User: The target is the lysozyme inhibitor LprI N-terminal domain-containing protein from Serratia: MLQNVRYGDEDVRKVSLTFILLGTVLLSGCTYDVTGKGWDLHRFECPNITENVKRDTVGKSDFINNLQQMASLASLFNDIGEKKLKTAQAKADQAYIEEVHACTLTTRENAIKFSEQQFQQLKSVPMSEQEKAALIDTYADWVTFMQKISVNNDAAQELNNFKAAANKYLLM

The starting design is a 68-residue minibinder: MNRHARRFVDGMPNSLDKVVAAIKQIIAEVGDDPEETRKQLRELKAALPTDAGKALVSGAIQIYDAAQ

A model of the two together, with the target as the first chain:
Amino acid sequence: MLQNVRYGDEDVRKVSLTFILLGTVLLSGCTYDVTGKGWDLHRFECPNITENVKRDTVGKSDFINNLQQMASLASLFNDIGEKKLKTAQAKADQAYIEEVHACTLTTRENAIKFSEQQFQQLKSVPMSEQEKAALIDTYADWVTFMQKISVNNDAAQELNNFKAAANKYLLM
Amino acid sequence: MNRHARRFVDGMPNSLDKVVAAIKQIIAEVGDDPEETRKQLRELKAALPTDAGKALVSGAIQIYDAAQ
Repeated sequence: MLQNVRYGDEDVRKVSLTFILLGTVLLSGCTYDVTGKGWDLHRFECPNITENVKRDTVGKSDFINNLQQMASLASLFNDIGEKKLKTAQAKADQAYIEEVHACTLTTRENAIKFSEQQFQQLKSVPMSEQEKAALIDTYADWVTFMQKISVNNDAAQELNNFKAAANKYLLM
Repeated sequence: MNRHARRFVDGMPNSLDKVVAAIKQIIAEVGDDPEETRKQLRELKAALPTDAGKALVSGAIQIYDAAQ
């Protein structure tokens, strides 16, 4: 939420999503030297796991490579987050705990939103009924994995389901 | 150069699973030392012959940094 009135100008920009993430960092307060940037970095922006994948129109192989890279990065972030949460819990740093959880959800939601775009574009290309079903099954299994992975659930079965579907799709 | 990166220079196949395994091993071994972790991940990135592998390591560095 947020606010447009917080700008104080007529410049009500459409940077709301970025503003929300930056606003969260700002609203988390400055318990460390913000002028030295350390305090705001305790609430650093969530990683965008879509920045390093191919962002243009993709073919079958590049799409699957993108999904595999993002699944690997989501799993890695989950592993690192679990270790950091144990330290934060020992220090009773509730604000950091909440930021890590919110960041994990935002990161996965943004990856799904980005990938839906490429999925729809790839699905619109002519292909056999069998190949189209395999594409849909692969993407659905990937979305299921991305929605279930969490600090206390590595979603290993869902990851394996996605990988199996992806291998079948790639062979077609 | 660290031993994980050397394996790829020495011709280890750079499949996505092997790159992920190397990333996880680096973080498991030196992850409590951010500068050493970043150094070793950068060495791994440099050792990989493909843009896809390099991009995966770049993403891993971003994730590691966000969690510091």

Where do they meet?

Advisor: Mostly along target helices. On binder helix 2, Ile23 and Lys24 lie against target Leu76, while Asp17 and Lys24 form salt bridges with target Lys163 and Asp79, respectively. Binder helix 4 covers target Leu73 and Phe77 and a target loop bearing Pro47, Glu51 and Asn52. All structures and binding effects here come from computation, not measurement.

User: Is binding preserved when the binder carries Ala60Leu and Ala66Leu?

Advisor: No, predicted binding is greatly reduced. Ala60 grazes target Leu73 and Leu76, and Ala66 rests on target Pro47. The leucines may crowd these spots, but this design has no reliable pose to show it.

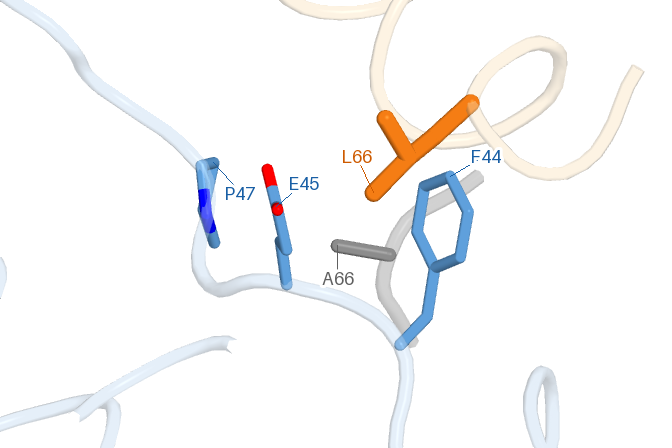
Ala66Leu overlaid on the earlier pose, with the old side chain gray, the new one orange, and target Phe44, Glu45 and Pro47 blue. Each close-up shows one of several predicted models, with close polar atoms joined by dashes; some don't hold up in repeat predictions, and the text doesn't count them.

User: Should I expect Ala55Leu, Ile63Lys and Ala66Gln to boost binding?

Advisor: No, expect a steep decline. Ala55 and Ala66 touch the target loop, while Ile63 sits among target Pro47, Leu73 and Phe77. The new contacts are uncertain, though burying a charge in that nonpolar patch is a plausible cost.

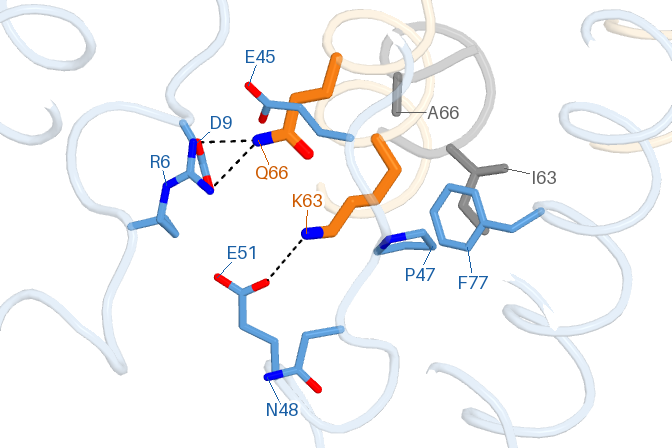
Ile63Lys and Ala66Gln, with target Glu45, Pro47, Glu51 and Phe77.

User: Is Gly59Asn a favourable swap?

Advisor: No, it is predicted to be strongly unfavourable. Gly59 lightly touches target Asn52 and Leu73, and with asparagine the binder cannot be placed confidently. Having no side chain here may let the helix approach closely.

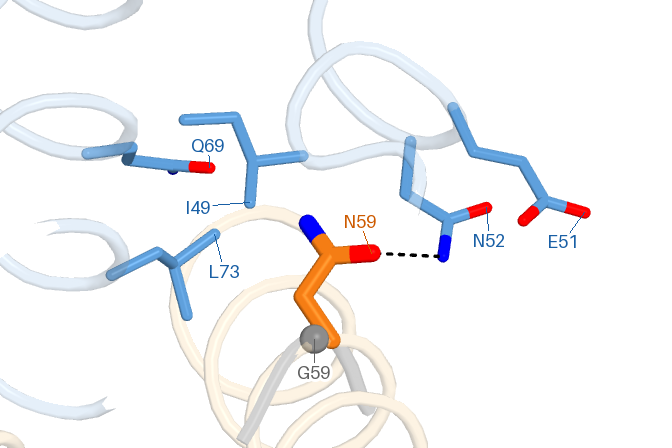
Gly59Asn, with target Asn52, Gln69 and Leu73.

User: Does binding survive Gly59Tyr with Ala66Tyr?

Advisor: It drops sharply in the prediction. Two small residues facing target Asn52, Leu73 and Pro47 become aromatic rings, and no dependable pose emerges. Either swap could be responsible.

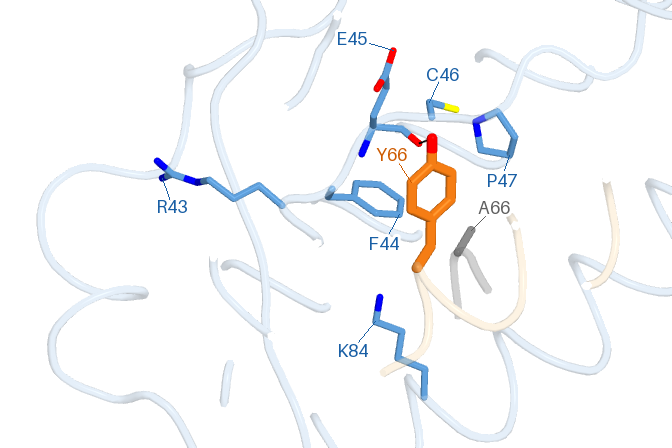
Ala66Tyr, with target Phe44, Glu45, Pro47 and Lys84.

User: Would Ala55Gln, Leu56Met and Gly59Trp strengthen binding?

Advisor: No, expect a decline. The original residues face target Asn52 and Leu73, with Leu56 providing nonpolar packing on the latter. Where their replacements sit is unresolved, so the contacts cannot single out a cause.

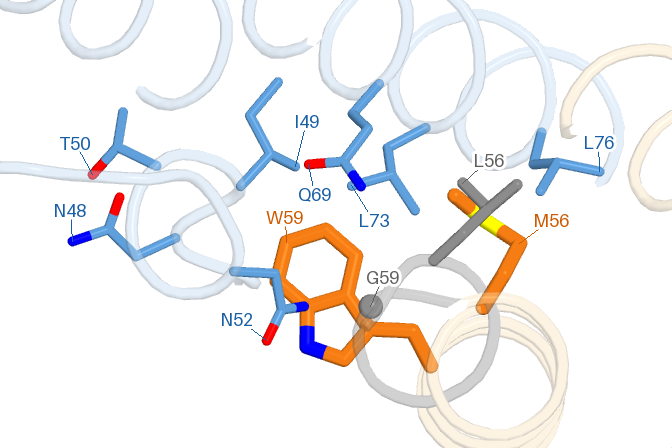
Gly59Trp and Leu56Met, with target Asn52, Gln69, Leu73 and Leu76.

User: Are Asp17Asn and Ala52Met favourable together?

Advisor: No, the prediction is unfavourable. Met52 keeps the backbone hydrogen bond to target Gln69 and adds packing there and on target Asn65. Neutral Asn17, however, gives up the salt bridge to target Lys163, which may outweigh that gain.

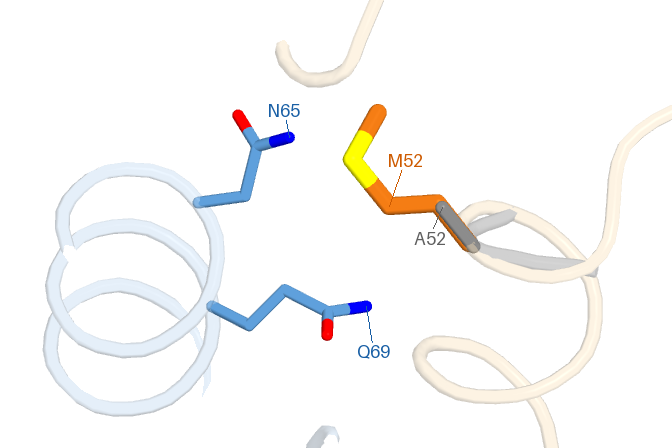
Ala52Met, with target Asn65 and Gln69.

User: Is binding preserved with Lys24Glu and Gly59Ser?

Advisor: No, computed binding is reduced. Glutamate puts a negative charge where lysine pairs with target Asp79, and serine adds bulk near target Leu73. Repulsion and crowding are both possible, but the pose is too uncertain to tell.

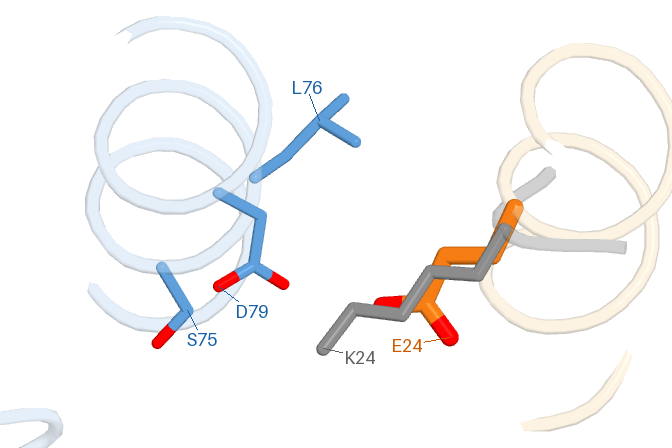
Lys24Glu, with target Ser75, Leu76 and Asp79.

User: Should I expect a boost from Ser58Asn, Gly59Asn and Gln62Ser?

Advisor: No, expect a large decline. All three positions face target Asn52, and Gln62 hydrogen-bonds to it and to target Glu51. Serine may be too short to do likewise, though no trustworthy pose confirms this, and Gly59Asn is already costly alone.

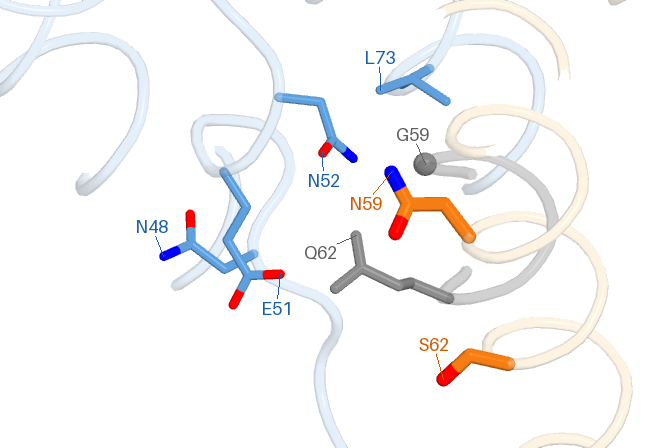
Gly59Asn and Gln62Ser, with target Glu51, Asn52 and Leu73.

User: Is Asp17Asn with Ile63Lys a favourable change?

Advisor: No, it is computed to be very unfavourable. It removes both the charge that pairs with target Lys163 and the hydrocarbon against target Pro47, Leu73 and Phe77, leaving no convincing placement. The starting sequence remains the working design.

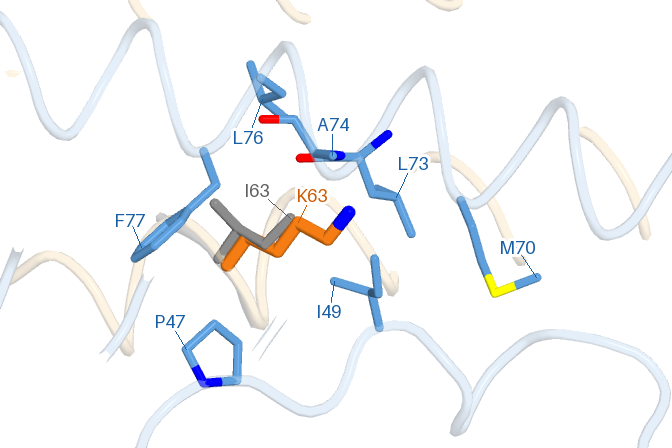
Ile63Lys overlaid on the earlier pose, with target Pro47, Leu73 and Phe77.

User: Is binding preserved with Val20Leu?

Advisor: Preserved and greatly improved, the prediction says. On helix 2, valine only skims target Ser72, whereas the longer leucine packs against it, as binder Leu56 now does too. The extra reach probably fills a gap. This becomes the working design.

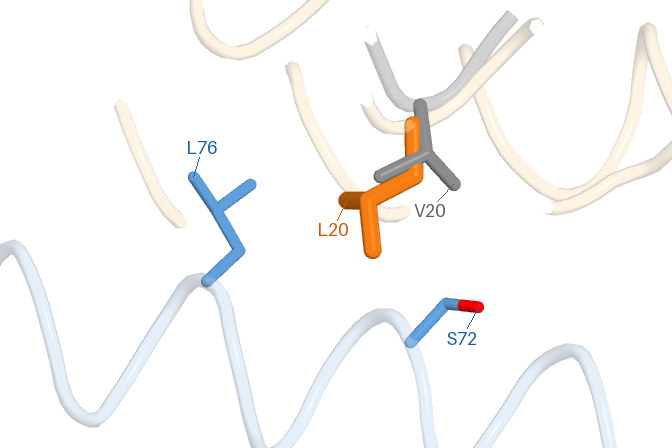
Val20Leu, with target Ser72 and Leu76.

User: Should Lys24Ile boost binding?

Advisor: No, expect a decline. Lys24 hydrogen-bonds to target Ser75, lies along target Leu76 and pairs with target Asp79. Isoleucine can make neither polar contact and hardly reaches Leu76. Backbone hydrogen bonds gained elsewhere, to target Gln69, apparently do not compensate, so lysine stays.

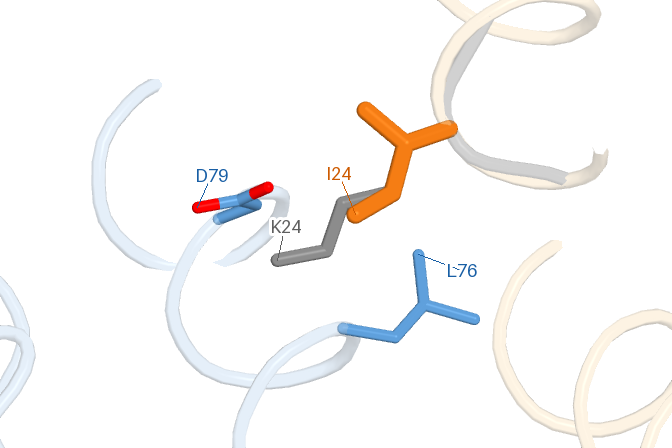
Lys24Ile, with the old binder overlaid on the new pose beside target Leu76 and Asp79.

User: Are Ala66Ser and Ala67Phe favourable?

Advisor: Yes, they are predicted to be favourable. Ala67 offers just a backbone hydrogen bond to target Lys84, while phenylalanine nestles among target Phe44, Phe77, Ile80, Gly81 and Lys84. Ser66 keeps contact with target Pro47 but loses target Glu45. Filling that largely nonpolar pocket plausibly helps, although neither swap is tested alone. Both enter the working design.

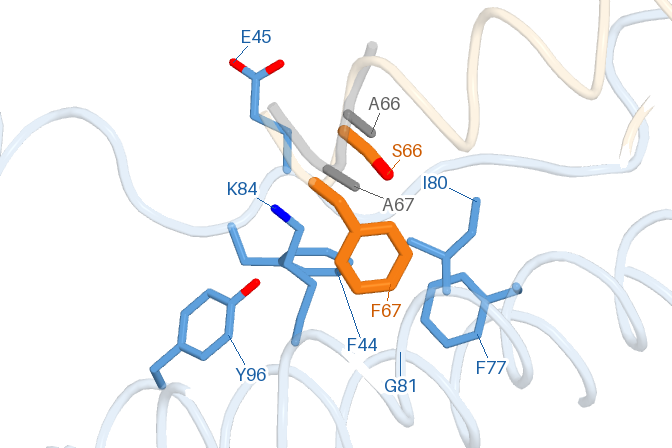
Ala67Phe and Ala66Ser, with target Phe44, Glu45, Phe77, Ile80 and Lys84.

User: Does binding hold with Pro49Lys, Ile63Val and Ser66Ala?

Advisor: It holds and improves in the prediction. Val63 retains isoleucine's partners and adds target Leu76, which binder Ile27 now also meets. Ala66 stays on target Pro47, and binder loop position 49 has no lasting contact either way. Binder Gln62 loses its hydrogen bond to target Glu51. The credit cannot be divided, and all three swaps carry forward.

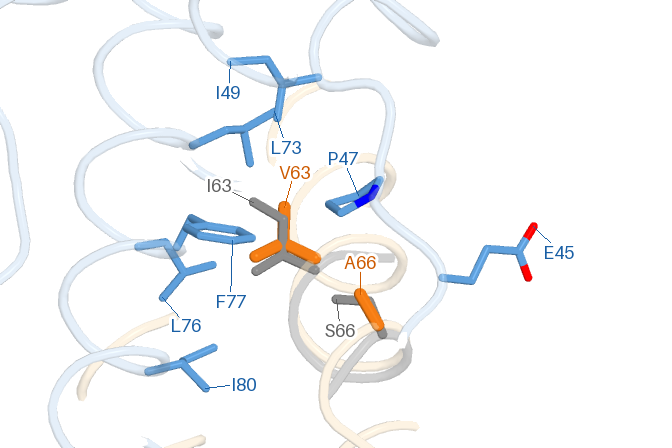
Ile63Val and Ser66Ala, with target Pro47, Leu73, Leu76 and Phe77.

User: Should I expect a gain from Phe67Tyr?

Advisor: No, expect essentially no change. Tyrosine occupies the same pocket and hydrogen-bonds to the backbone of target Phe77, but loses target Phe44, while binder Lys24 slips off target Leu76. These effects may cancel. The working design keeps phenylalanine.

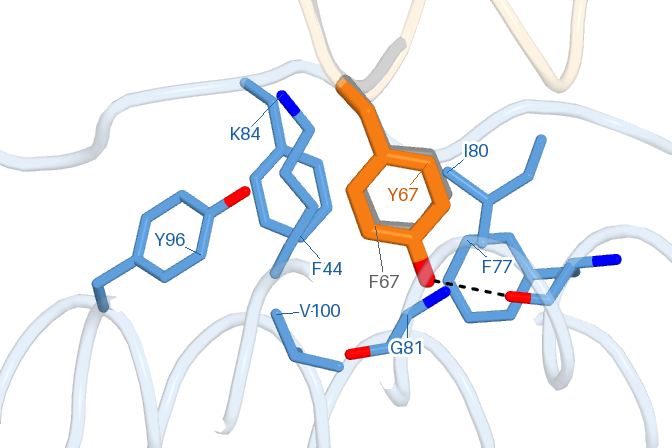
Phe67Tyr, with target Phe44, Phe77, Ile80 and Val100.

User: Is combining Lys24Leu, Gly59Ser and Phe67Ala favourable?

Advisor: No, it is predicted to be highly unfavourable. Leu24 touches target Leu76 and Asp79 without lysine's polar bonds, and Ala67 leaves the ring's pocket nearly empty. Ser59 does fit here, hydrogen-bonding to target Asn52 and touching target Leu73, but the losses seem to dominate.

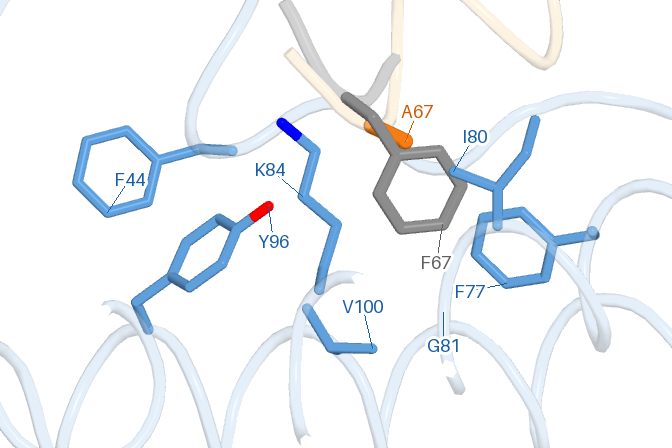
Phe67Ala, with target Phe44, Phe77, Ile80, Lys84 and Tyr96.

User: Is binding preserved with Ala60Leu and Val63Ala?

Advisor: No, modelled binding is much weaker. Alanine trims the side chain that meets target Pro47, Leu73, Leu76 and Phe77, while leucine enlarges its neighbour. Lost packing or crowding could explain this, but the binder's placement is unreliable.

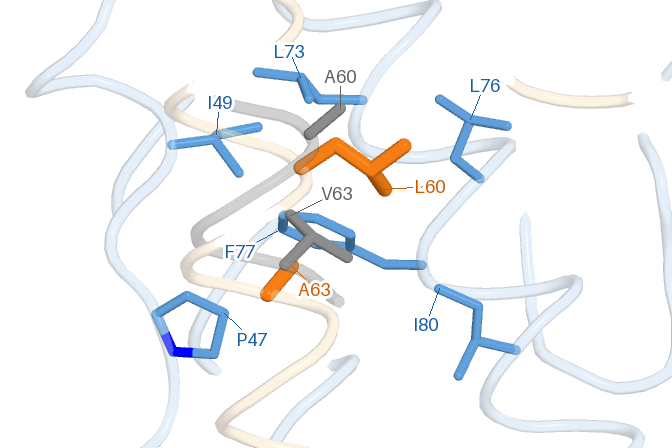
Val63Ala and Ala60Leu, with target Pro47, Leu73, Leu76 and Phe77.

User: Would Asp17Ser, Leu20Met and Lys24Asn boost binding?

Advisor: No, expect about the same binding. The salt bridges to target Lys163 and Asp79 disappear, as does the hydrogen bond to target Ser75, while Met20 spans target Ser72 and Leu76. That reach may compensate, but the contacts do not fully explain the tie. The working design is unchanged.

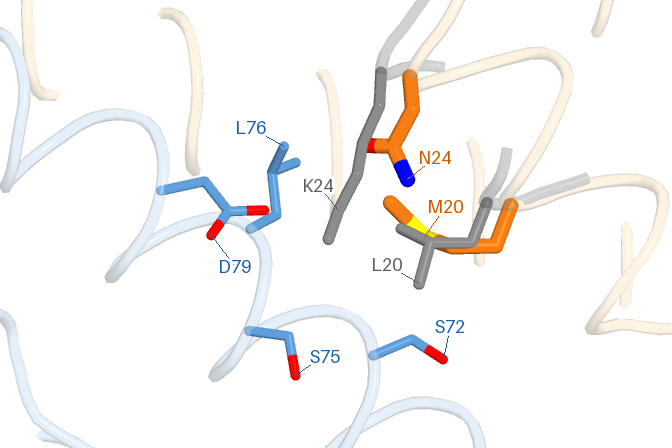
Lys24Asn and Leu20Met, with target Ser72, Ser75, Leu76 and Asp79.

User: Which design ranks best overall?

Advisor: The one carrying Val20Leu, Pro49Lys, Ile63Val and Ala67Phe, which has a confidently modelled interface and is predicted to bind far better than the start: MNRHARRFVDGMPNSLDKVLAAIKQIIAEVGDDPEETRKQLRELKAALKTDAGKALVSGAIQVYDAFQ

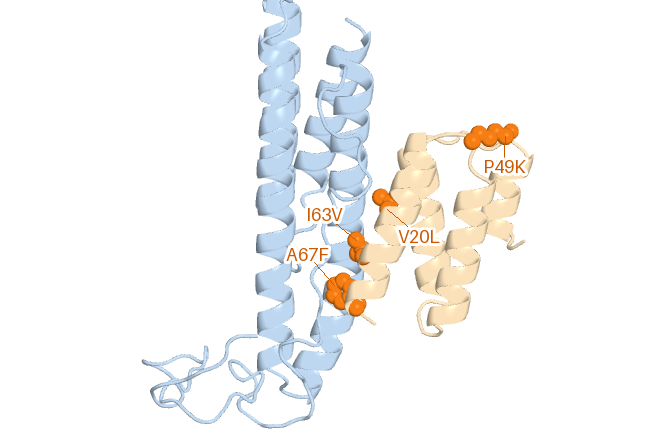
The final complex, with the target pale blue, the binder pale orange, and side chains that differ from the start as orange spheres.

User: What does this target want from a binder?

Advisor: The predictions favour nonpolar packing from two helices. On binder helix 2, that means leucine at position 20 to reach target Ser72, with Ile23 and Ile27 on target Leu76. On helix 4, it means Leu56 against target Leu73, a medium branched side chain such as valine at 63, and an aromatic ring at 67 beside target Phe77 and Ile80.

Around this core, binder Asp17 and Lys24 complement target Lys163 and Asp79, and binder Gln62 hydrogen-bonds to target Asn52. The salt bridges look useful but not indispensable, since the design with Met20 ties without them.

The predictions also favour keeping binder Gly59, Ala60 and Ala66 small. The clearest swaps to avoid are Gly59Asn and Lys24Ile, each tested alone. Lysine or alanine at 63, alanine at 67 in place of the ring, and bulk at 60 or 66 also look risky, though that evidence comes from combined swaps.